Student: The target is the sulfur carrier protein ThiS from the PVC group of bacteria, though the sequence may cover only one domain of it. The binder is an antibody Fv, and numbering runs straight along each chain, not by an antibody scheme.
Target sequence: MELTVNGENTDYDGEATLAGLVASMDADPERVATMLNDEIVKQEGRAAAALSEGDRVEILSFAGGG
Starting design: VH: QVQLQESGPGLVKPSETLSLTCTVSGGNGSFSKQAWGWIRQPPGKGLEWIGSILLADTVEYNPSLKSRVTISVDTSKNQFSLKMNSMTAADTAVYYCARLIPVRIKRTKGTESSLFGYWGQGTLVTVSS VL: QSALTQPPSVSGAPGQRVAISCTGSSAIIGKGGSVHWYQQLPRTAPKLLIYGTNERPSGVPDRFSGSQSGTSASLVITGLQPEDEADYFCQSTDSDSGSLVFGTGTKVTVL

Modelled complex:
């Protein structure tokens, strides 16, 4: 499916949940904060947050990955 | 224009708990969708990051302070707070609150680091018996 | 270790060039991302001066510039002016711990 992740078009073929997307980014789920379509989604709710075609996701942290 | 103002006691006794509040005003709203942090500077010395909170949710602390620091938010008042237990003379410093620009996690390899875009004026906290 | 090291002081006459180094481990500068720089004028809060290695916020003159190579970063001030007398701090992130790390600070003196 096509998503916008942190302002960039992203072709995502993994599990269609926010938790799945975060895991696909090799990000520590306890160290990120996320929004789905401008709504904050806490870690506990990410597995239940379904992704749809054209969704906008922001995945933020204090530390950059490599 | 976003403005940050620290408030709290200027004098703390050894072993007691420091409580500071940062009140955020101005800017384009959305306090809960921002990143906020605390930094301190002992007189005549350098800057030390204490901790930060992201989207009113995820908190990170300096590992050397983590056991005695708590950061919290009150979104209804546009405030975030610092508690630091077991204060000692080594904790005497100017304490700053700040707004951070966080890192966006990306699939493409790029290295970014969070930065402190806006700072409060700072408040001196003296720990003295 | 995880610290960012800067020289304690540098000095120059008006119009001269000064450079401030910032060195750390590969976890902080190599993999830790871009280095940011802050200027702290006497008795004031720090202010963002350079971000993303060499980007200047609006209002920062082009005589301030940055660079980064390996485990080292540098802030350069050309055309040094009396108002540049301040403390300067580099800052990055430790990619291993996620910590935000400031450099030890450099006092710039204008002679």
């Amino acid at each position: 499916m096509e998503l916008t992740v942190n302002g960039e078009n992203t072709d995502y073929d993994g599990e269609a949940t926010l938790a799945g997307l975060v895991a696909s980014m090799d990000a520590d789920p306890e160290r990120v904060a996320t929004m789905l379509n401008d709504e904050i989604v806490k870690q506990e709710g990410r597995a239940a947050a379904a992704l749809s075609e054209g969704d906008r996701v922001e995945i933020l942290s204090f530390a950059g990955g490599g | 224009q976003v403005q940050l103002q620290e408030s709290g006691p200027g004098l703390v006794k050894p072993s007691e708990t420091l409580s500071l509040t940062c009140t955020v005003s101005g800017g384009n709203g959305s306090f809960s969708k921002q990143a906020w942090g605390w930094i301190r500077q002992p007189p005549g010395k350098g800057l030390e990051w204490i901790g930060s909170i992201l989207l009113a949710d995820t908190v990170e602390y300096n590992p050397s302070l983590k056991s005695r620091v708590t950061i919290s938010v009150d979104t209804s008042k546009n405030q975030f707070s610092l508690k630091m237990n077991s204060m000692t003379a080594a904790d005497t410093a100017v304490y700053y609150c700040a707004r951070l620009i966080p890192v966006r996690i990306k699939r493409t390899k790029g290295t970014e680091s969070s930065l402190f875009g806006y700072w409060g004026q700072g408040t001196l906290v003296t720990v003295s018996s | 270790q995880s610290a960012l090291t800067q020289p304690p002081s540098v000095s120059g006459a008006p119009g001269q060039r000064v450079a401030i180094s910032c060195t750390g481990s590969s976890a902080i500068i190599g993999k830790g991302g871009s280095v940011h720089w802050y200027q702290q004028l006497p008795r004031t809060a720090p202010k963002l001066l350079i971000y993303g290695t060499n980007e200047r916020p609006s209002g920062v003159p082009d005589r301030f510039s940055g660079s980064q190579s390996g485990t080292s970063a540098s802030l350069v001030i050309t055309g040094l002016q009396p108002e540049d007398e301040a403390d300067y701090f580099c800052q990055s992130t430790d990619s291993d711990s996620g910590s935000l790390v400031f450099g030890t600070g450099t006092k710039v003196t204008v002679l």
What does the binding site look like?

Tutor: It is a mixed surface. Strand residues Ala33, Met35 and Leu60 form a greasy patch with loop residues Ile40 and Phe62. Around it lie basic Arg31 and Lys42, acidic Glu8 and Glu58, and a glycine tail, Gly64 to Gly66. The starting design covers this mostly with its heavy chain: heavy Leu54 and Leu55 sit on the greasy patch, and the third heavy loop pairs backbone to backbone with target Ile59 and Ser61. The light chain adds little beyond light Thr93 against Ala63. Everything here is computed, not measured: the structures are modelled, and each change in binding reflects how favorably a structure prediction model views that variant's interface.

Student: The first trial makes three heavy replacements. Thr58Val and Glu60Asp are in CDR-H2, where Thr58 touches Arg31 and Val32 and hydrogen-bonds to the Val32 backbone, while Glu60 forms a salt bridge with Arg31 and touches Phe62. Arg104Lys is in CDR-H3, where Arg104 lies on Asn6 and Leu60 and pairs with Glu58. Is the variant worth pursuing for binding?

Tutor: Yes, it is predicted to bind better, so all three carry forward. Val58 now touches Arg31 and Ala33, Asp60 keeps the Arg31 salt bridge, and Lys104 keeps Asn6 and Leu60 but not the Glu58 pairing. Nonpolar valine probably suits Ala33, though the trio can't be separated.

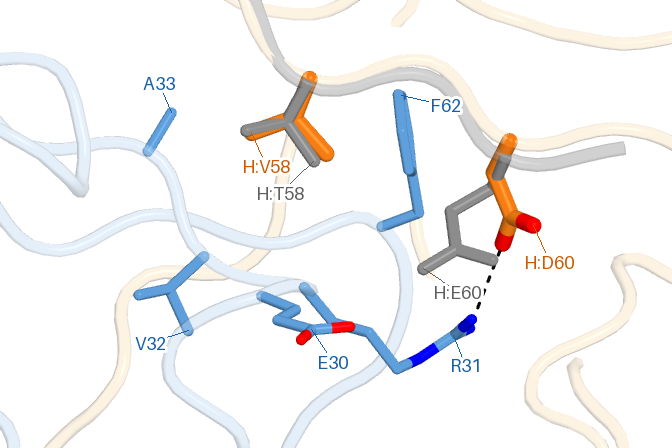
Close-up of heavy Thr58Val and Glu60Asp near target Arg31, Val32, Ala33 and Phe62, with the old side chains gray, the new ones orange and the target blue. In every panel, a dashed line is a polar contact in that particular model; some don't hold up in repeat predictions, and the text doesn't count them.

Student: Next come heavy Val58Thr, Ile105Leu and Arg107Ile. Val58 touches Arg31 and Ala33. In CDR-H3, Ile105 bonds through its backbone to Asn6 and Ile59 and nestles against Met25, Ala27, Ile59 and Ser61, while Arg107 covers Thr10 and Met25 and hydrogen-bonds to the Asp11 backbone. How would you rate this as a modification?

Tutor: Harmful, most likely, according to the prediction; the incumbent stays. Thr58 regains its bond to the Val32 backbone, but Leu105 loses Met25 and Ala27, and Ile107 keeps Thr10 and Met25 without the Asp11 bond. One likely factor is that isoleucine's side chain cannot hydrogen-bond as arginine's does.

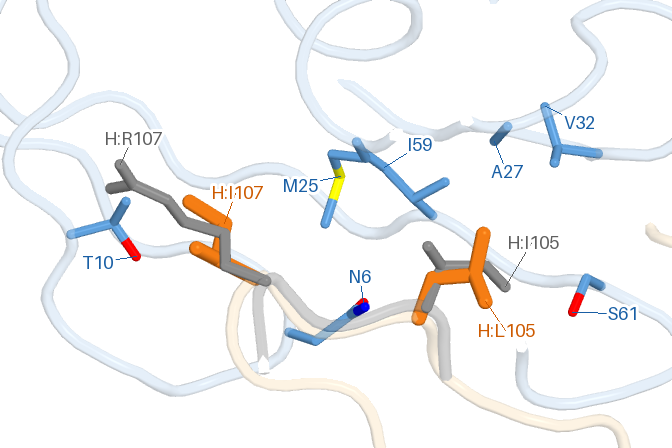
Close-up of heavy Ile105Leu and Arg107Ile near target Asn6, Thr10, Met25, Ile59 and Ser61.

Student: Now heavy Lys33His in CDR-H1 and heavy Asp57Glu in CDR-H2. Lys33 touches Met35 and hydrogen-bonds to the Asp38 backbone; Asp57 lies against Lys42. How should the variant be ranked against the incumbent?

Tutor: Level with it, as modelled, so the incumbent stays. His33 keeps both of lysine's contacts and adds Ile40. Glu57 stays on Lys42 and gains a hydrogen bond to the Gln43 backbone, but its charge sits near the like charge of Glu44. That repulsion may offset the gain.

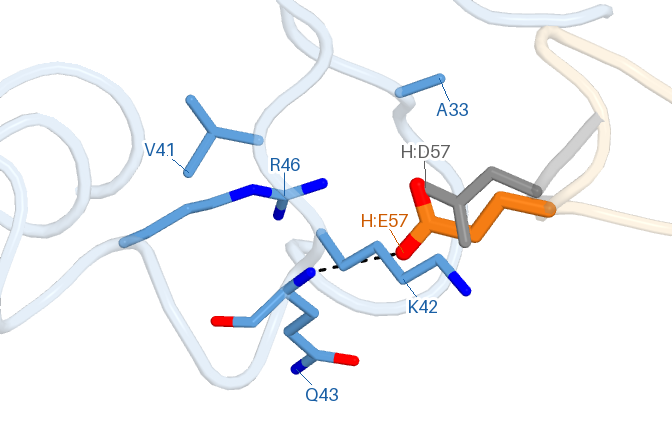
Close-up of heavy Asp57Glu near target Lys42 and Gln43.

Student: Another trial keeps Lys33 but pairs heavy Asp57Glu with heavy Asp60Thr. Asp57 touches Lys42, and Asp60 holds the Arg31 salt bridge and touches Phe62. Is it worth pursuing for binding?

Tutor: Not for binding; the prediction is essentially unchanged, and the incumbent stays. Glu57 again reaches the Gln43 backbone, while Thr60 keeps only Phe62. Threonine has no charge to offer Arg31, so either that salt bridge contributes little or Glu57 compensates. Arg107 also loses its Asp11 bond, and Lys33 gains Ile40.

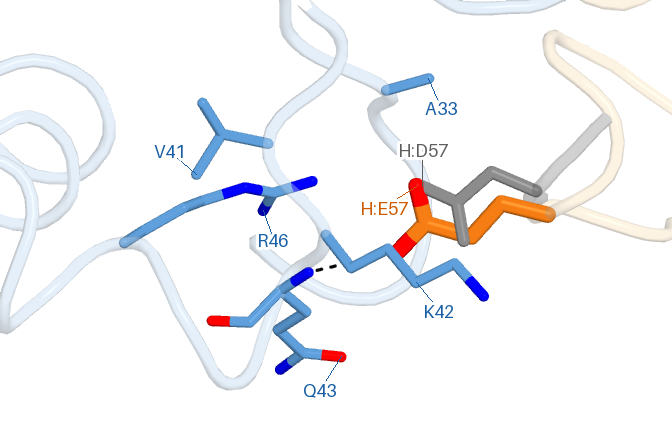
Close-up of heavy Asp57Glu near target Lys42 and Gln43, from the trial that pairs it with Asp60Thr.

Student: Here are heavy Leu54Pro and Asp60Ser, both in CDR-H2, with light Thr93Ile in CDR-L3. Leu54 covers Ala33, Leu60, Ser61 and Phe62; Asp60 pairs with Arg31 and touches Phe62; light Thr93 rests on Ala63. How do you rate it?

Tutor: Harmful, most likely, and by a large predicted margin. The incumbent stays. The model doesn't settle on a dependable pose, so no new contacts can be read. Proline offers less nonpolar surface than leucine, which may matter at the greasy patch, but the three replacements arrive together.

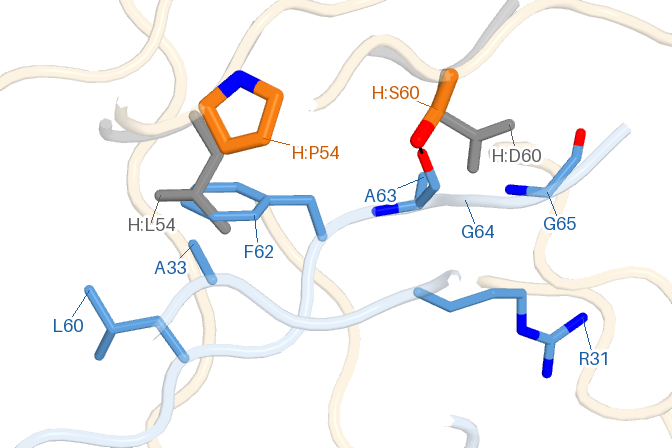
Close-up of heavy Leu54Pro and Asp60Ser near target Arg31, Ala33, Leu60 and Phe62.

Student: What about heavy Ile53Val and Leu54Tyr with light Leu100Gly? Ile53 and light Leu100 only graze Phe62, while Leu54 covers Ala33, Leu60, Ser61 and Phe62. Where does this rank against the incumbent?

Tutor: Far below it, by the prediction; the incumbent stays. Tyr54 keeps only Phe62, and Val53 makes no steady contact. Light Gly100 gains a backbone pairing with Gly64, and Lys104 gains a salt bridge with Glu58, but Ser52 leaves Phe62 and Ser114 loses its backbone bond there. Bulky, partly polar tyrosine probably fits leucine's place poorly.

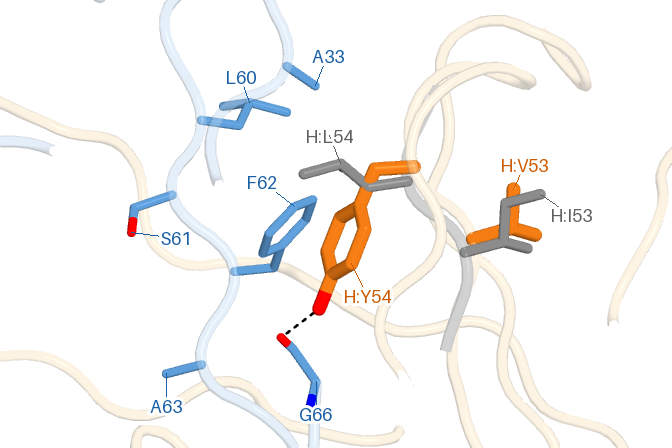
Close-up of heavy Ile53Val and Leu54Tyr near target Ala33, Leu60, Ser61 and Phe62.

Student: The next trial has heavy Ser32Met, Leu55Tyr and Arg107Val. Ser32, in CDR-H1, grazes Ile40. Leu55 covers Ala33, Thr34, Met35, Ile40 and Leu60, and Arg107 touches Thr10 and Met25 and bonds to the Asp11 backbone. Is it worth pursuing for binding?

Tutor: No, it is predicted to bind worse, and the incumbent stays. Met32 settles on Ile40 and Tyr55 keeps all of leucine's neighbors, yet Val107 only grazes Met25. Short, nonpolar valine can't replace arginine's reach or its hydrogen bond, a plausible part of the loss.

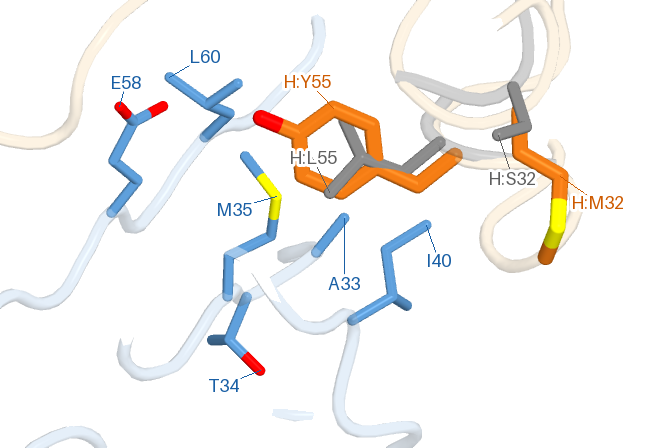
Close-up of heavy Ser32Met and Leu55Tyr near target Ala33, Thr34, Met35, Ile40 and Leu60.

Student: Consider heavy Ser52Tyr in CDR-H2 and heavy Glu112Asn in CDR-H3. Ser52 touches Phe62, and Glu112 pairs with Gly64 through its backbone. How would you rate the pair?

Tutor: Harmful, most likely, with a large predicted drop; the incumbent stays. Tyr52 still touches Phe62 and Asn112 still pairs with Gly64. The losses are elsewhere: Arg107's bond to Asp11 and Ser114's backbone bond to Phe62. Tyrosine's bulk may push the loops out of place, though the contacts don't prove it.

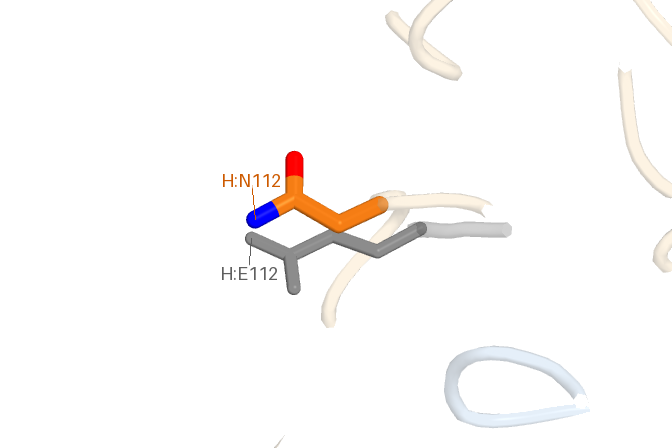
Close-up of heavy Glu112Asn, with no target residue close enough to be drawn.

Student: Now heavy Leu55Arg and Asp57Asn, both in CDR-H2. Leu55 covers Ala33, Thr34, Met35, Ile40 and Leu60; Asp57 touches Lys42. How does the variant rank against the incumbent?

Tutor: Far below it in the prediction, so the incumbent stays. There is no trustworthy pose from which to read new contacts. The likely problem is charge: Arg55 would put a positive group where the target is mostly nonpolar. Asn57 also gives up a negative charge beside Lys42, so the blame isn't isolated.

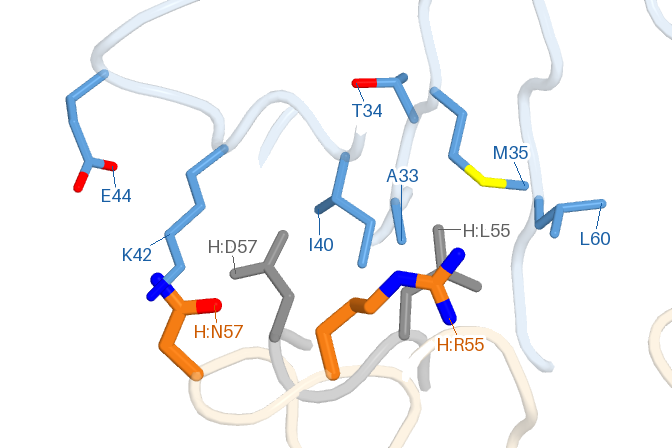
Close-up of heavy Leu55Arg and Asp57Asn, laid onto the earlier design's pose, near target Ala33, Met35, Ile40, Lys42 and Leu60.

Student: Position 55 returns with heavy Leu55Phe, alongside heavy Pro102Ile and light Leu100Tyr. Leu55 has the same neighbors as before, Pro102 in CDR-H3 touches Leu60, and light Leu100 grazes Phe62. Is this worth pursuing for binding?

Tutor: No, it is predicted to bind far worse; the incumbent stays. Phe55 loses Ile40, and Ile102 shifts from Leu60 to Phe62. Light Tyr100 gains a hydrogen bond to the Phe62 backbone, but heavy Val103 loses its backbone pairing with Ser61, and Glu112 loses Gly64. Phenylalanine may simply be too large for leucine's place.

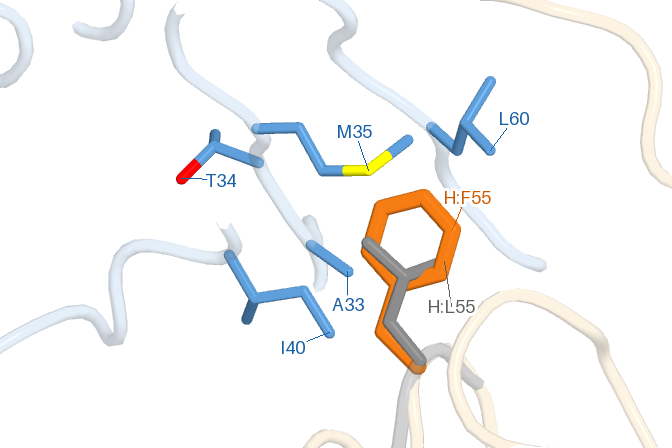
Close-up of heavy Leu55Phe near target Ala33, Thr34, Met35, Ile40 and Leu60.

Student: Heavy Asp57Glu comes back, this time with heavy Gly110Lys in CDR-H3. Asp57 touches Lys42, and Gly110 pairs with Gly65 through its backbone. How do you rate it?

Tutor: Beneficial, most likely, on the model's view, and both replacements carry forward. Glu57 again bonds to the Gln43 backbone near Glu44. Lys110 gives up the Gly65 pairing and only grazes the glycine tail. Lys33 gains Ile40, while Arg107 loses the Asp11 bond. These contacts don't clearly explain the gain; a lysine facing a target rich in acidic residues may help through charge.

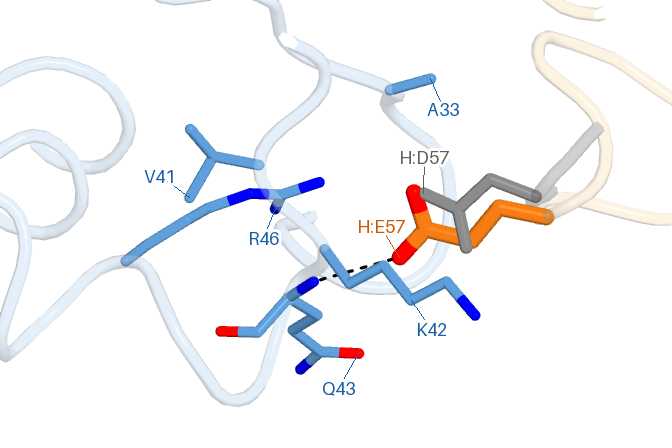
Close-up of heavy Asp57Glu near target Lys42 and Gln43, from the trial that pairs it with Gly110Lys.

Student: Against that new incumbent, the trial is heavy Lys33His and Ser114Ala with light Thr93Trp. Lys33 touches Met35 and Ile40 and bonds to the Asp38 backbone. Ser114, in CDR-H3, touches Phe62 and bonds to its backbone through both backbone and side chain. Light Thr93 rests on Ala63. Where does it rank?

Tutor: Level with the incumbent, as predicted, so nothing carries forward. His33 keeps lysine's contacts, Ala114 loses only the side-chain hydrogen bond, and light Trp93 adds Arg31 to Ala63. Tryptophan's larger surface may balance the lost bond, but that is a guess.

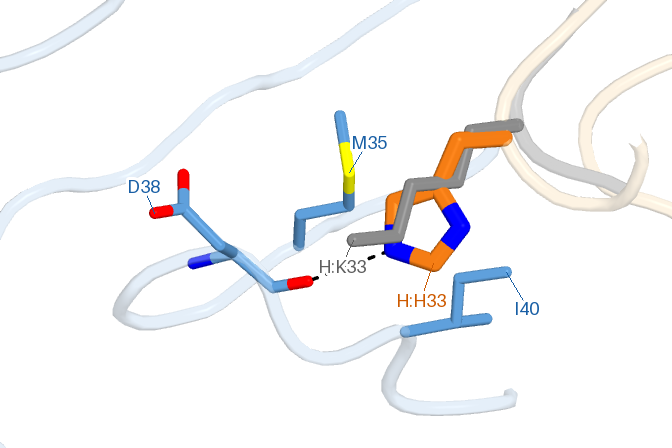
Close-up of heavy Lys33His near target Met35, Asp38 and Ile40.

Student: Next are heavy Asp60Ala, Pro102Gly and Glu112Ser. Asp60 pairs with Arg31 and touches Phe62, Pro102 covers Leu60, and Glu112 has its backbone pairing with Gly64. Is the variant worth pursuing for binding?

Tutor: No, it is predicted to bind far worse, and the incumbent stays. Ala60 keeps Phe62 but not the salt bridge. Gly102 leaves Leu60 and only grazes the glycine tail, while Ser112 moves onto Gly65. Glu57 also loses its Gln43 bond. Glycine has no side chain to cover Leu60, a likely share of the damage.

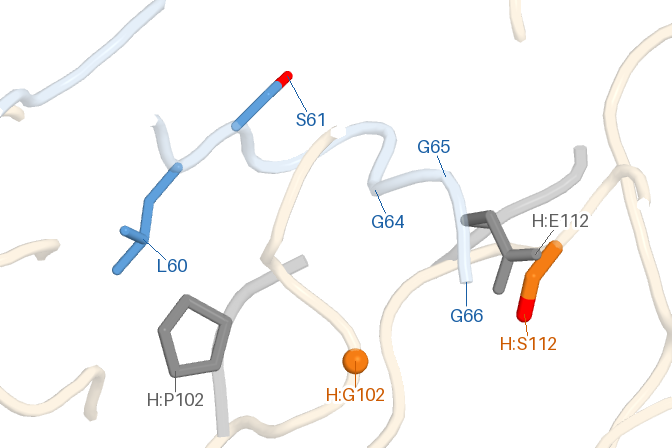
Close-up of heavy Pro102Gly and Glu112Ser near target Leu60, Ser61, Gly64, Gly65 and Gly66.

Student: Then heavy Ser52Asp, Ile53Leu and Ser114Asn. Ser52 touches Phe62, Ile53 grazes it, and Ser114 both touches it and bonds to its backbone. How would you rate these?

Tutor: Harmful, most likely, and the predicted loss is large; the incumbent stays. Asp52 and Leu53 keep their neighbors, and Asn114 bonds to the backbones of Ser61 and Phe62 but loses its own backbone bond. Leu100 leaves Phe62, and Lys33 leaves Ile40. A charged aspartate against aromatic Phe62 is a plausible mismatch.

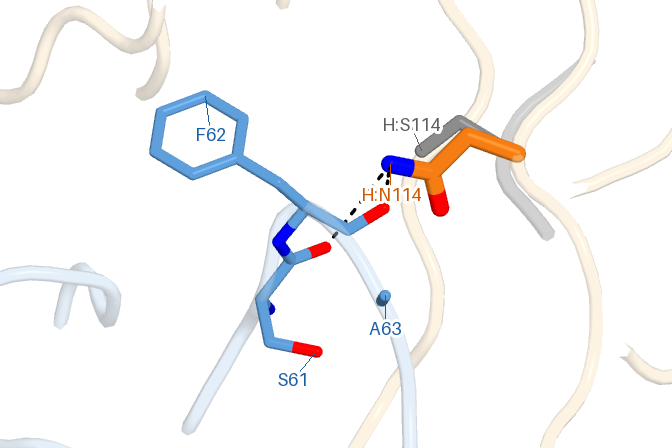
Close-up of heavy Ser114Asn near target Ser61, Phe62 and Ala63.

Student: This trial has heavy Ala35Tyr in CDR-H1, Leu54Ile in CDR-H2 and Thr108Ser in CDR-H3. Ala35 grazes Phe62, Leu54 covers Ala33, Leu60, Ser61 and Phe62, and Thr108 grazes Gly65. How does it rank against the incumbent?

Tutor: Far below it, in the model's estimate; the incumbent stays. Ile54 keeps every neighbor leucine had. Tyr35 now rests on Leu60, Ser108 has no steady contact, and Lys33 loses Ile40. The contacts explain little, though a tyrosine in place of small alanine may crowd the interface.

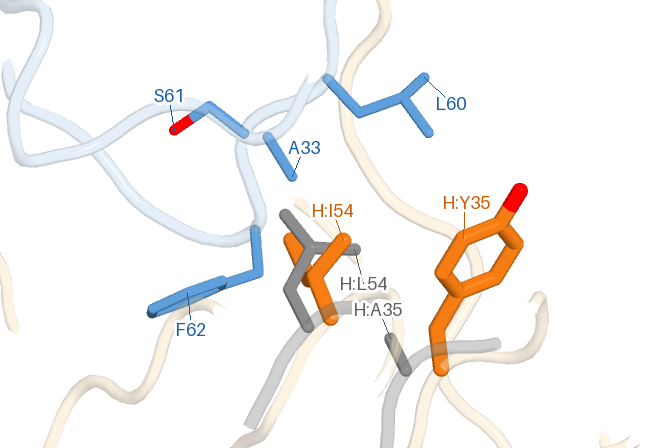
Close-up of heavy Ala35Tyr and Leu54Ile near target Ala33, Leu60, Ser61 and Phe62.

Student: Now heavy Asp60Glu, with light Ile28Asn in CDR-L1 and light Thr93Trp. Asp60 pairs with Arg31 and touches Phe62, light Ile28 has no steady contact, and light Thr93 rests on Ala63. Is it worth pursuing for binding?

Tutor: Yes, it is predicted to bind better, and all three carry forward. Glu60 keeps the salt bridge and Phe62, light Trp93 stays on Ala63, and light Asn28 still touches nothing steadily. Arg107 gains a hydrogen bond to Ser24. Tryptophan's broad nonpolar surface may help, but the contacts don't isolate a cause.

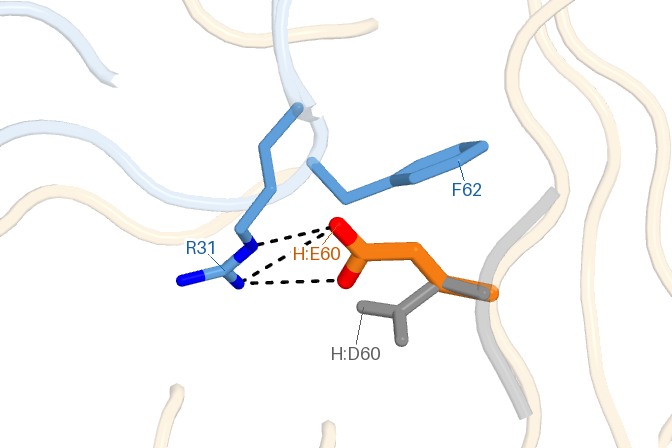
Close-up of heavy Asp60Glu near target Arg31 and Phe62.

Student: Against that incumbent, try heavy Glu60Asp, Val103Leu and Thr111Arg. Glu60 pairs with Arg31 and touches Phe62. In CDR-H3, Val103 pairs with the Ser61 backbone and touches Ala63, and Thr111 sits on Gly64. How do you rate it?

Tutor: Harmful, most likely, by a wide predicted margin; the incumbent stays. Asp60 keeps its contacts, and Leu103 keeps its own and adds Gly64, but Arg111 only grazes the tail. The contacts don't account for so large a drop; the added bulk at 103 and 111 is one possibility.

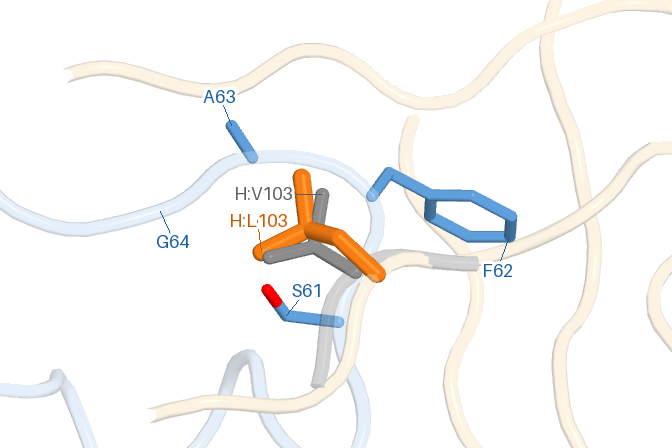
Close-up of heavy Val103Leu near target Ser61, Phe62, Ala63 and Gly64.

Student: Which design is the overall best, then?

Tutor: The incumbent from the Asp60Glu trial, which is predicted to bind far better than the start. It carries heavy Thr58Val, Asp57Glu, Arg104Lys and Gly110Lys, plus light Ile28Asn and Thr93Trp; heavy 60 is back to its original glutamate.
Final design: VH: QVQLQESGPGLVKPSETLSLTCTVSGGNGSFSKQAWGWIRQPPGKGLEWIGSILLAEVVEYNPSLKSRVTISVDTSKNQFSLKMNSMTAADTAVYYCARLIPVKIKRTKKTESSLFGYWGQGTLVTVSS VL: QSALTQPPSVSGAPGQRVAISCTGSSANIGKGGSVHWYQQLPRTAPKLLIYGTNERPSGVPDRFSGSQSGTSASLVITGLQPEDEADYFCQSWDSDSGSLVFGTGTKVTVL

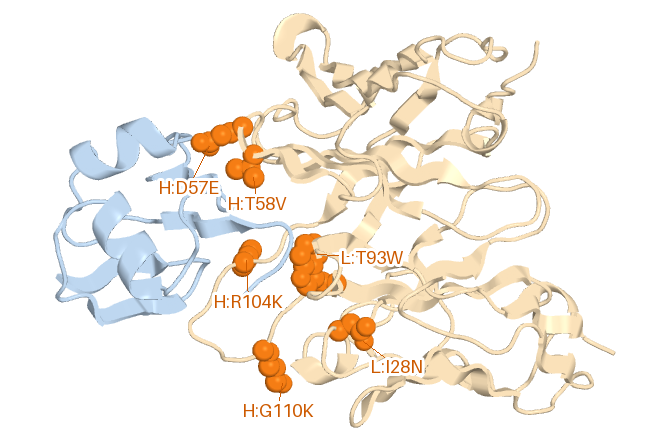
The whole final complex, with the target pale blue, the binder pale orange and the side chains that differ from the start shown as orange spheres.

Student: What does this target want from a binder?

Tutor: The predictions favor a snug nonpolar core on heavy CDR-H2. Leucine at 54 and 55 covers Ala33, Leu60 and their neighbors, and every variant that changes either one falls, even when contacts persist, though always with other replacements alongside. Valine at 58 looks better than threonine, again only in combinations.

Around that core, an acid at heavy 57 suits Lys42, with glutamate also reaching Gln43. An acid at 60 can pair with Arg31, but threonine there comes out level in one pair, and glutamate versus aspartate is unresolved. Heavy 33 tolerates lysine or histidine.

In CDR-H3, the predictions favor keeping Ile105 and Val103, whose backbones pair with the target strand, along with Pro102 on Leu60 and a polar, reaching Arg107. Small serine at heavy 52 suits Phe62 better than tyrosine or aspartate appear to. Light Trp93 is at least tolerated against Ala63.

What to avoid is charge or extra bulk in the greasy patch, and side chains too small to cover it. Since replacements nearly always arrive in groups, each of these lessons is a lean, worth testing one replacement at a time.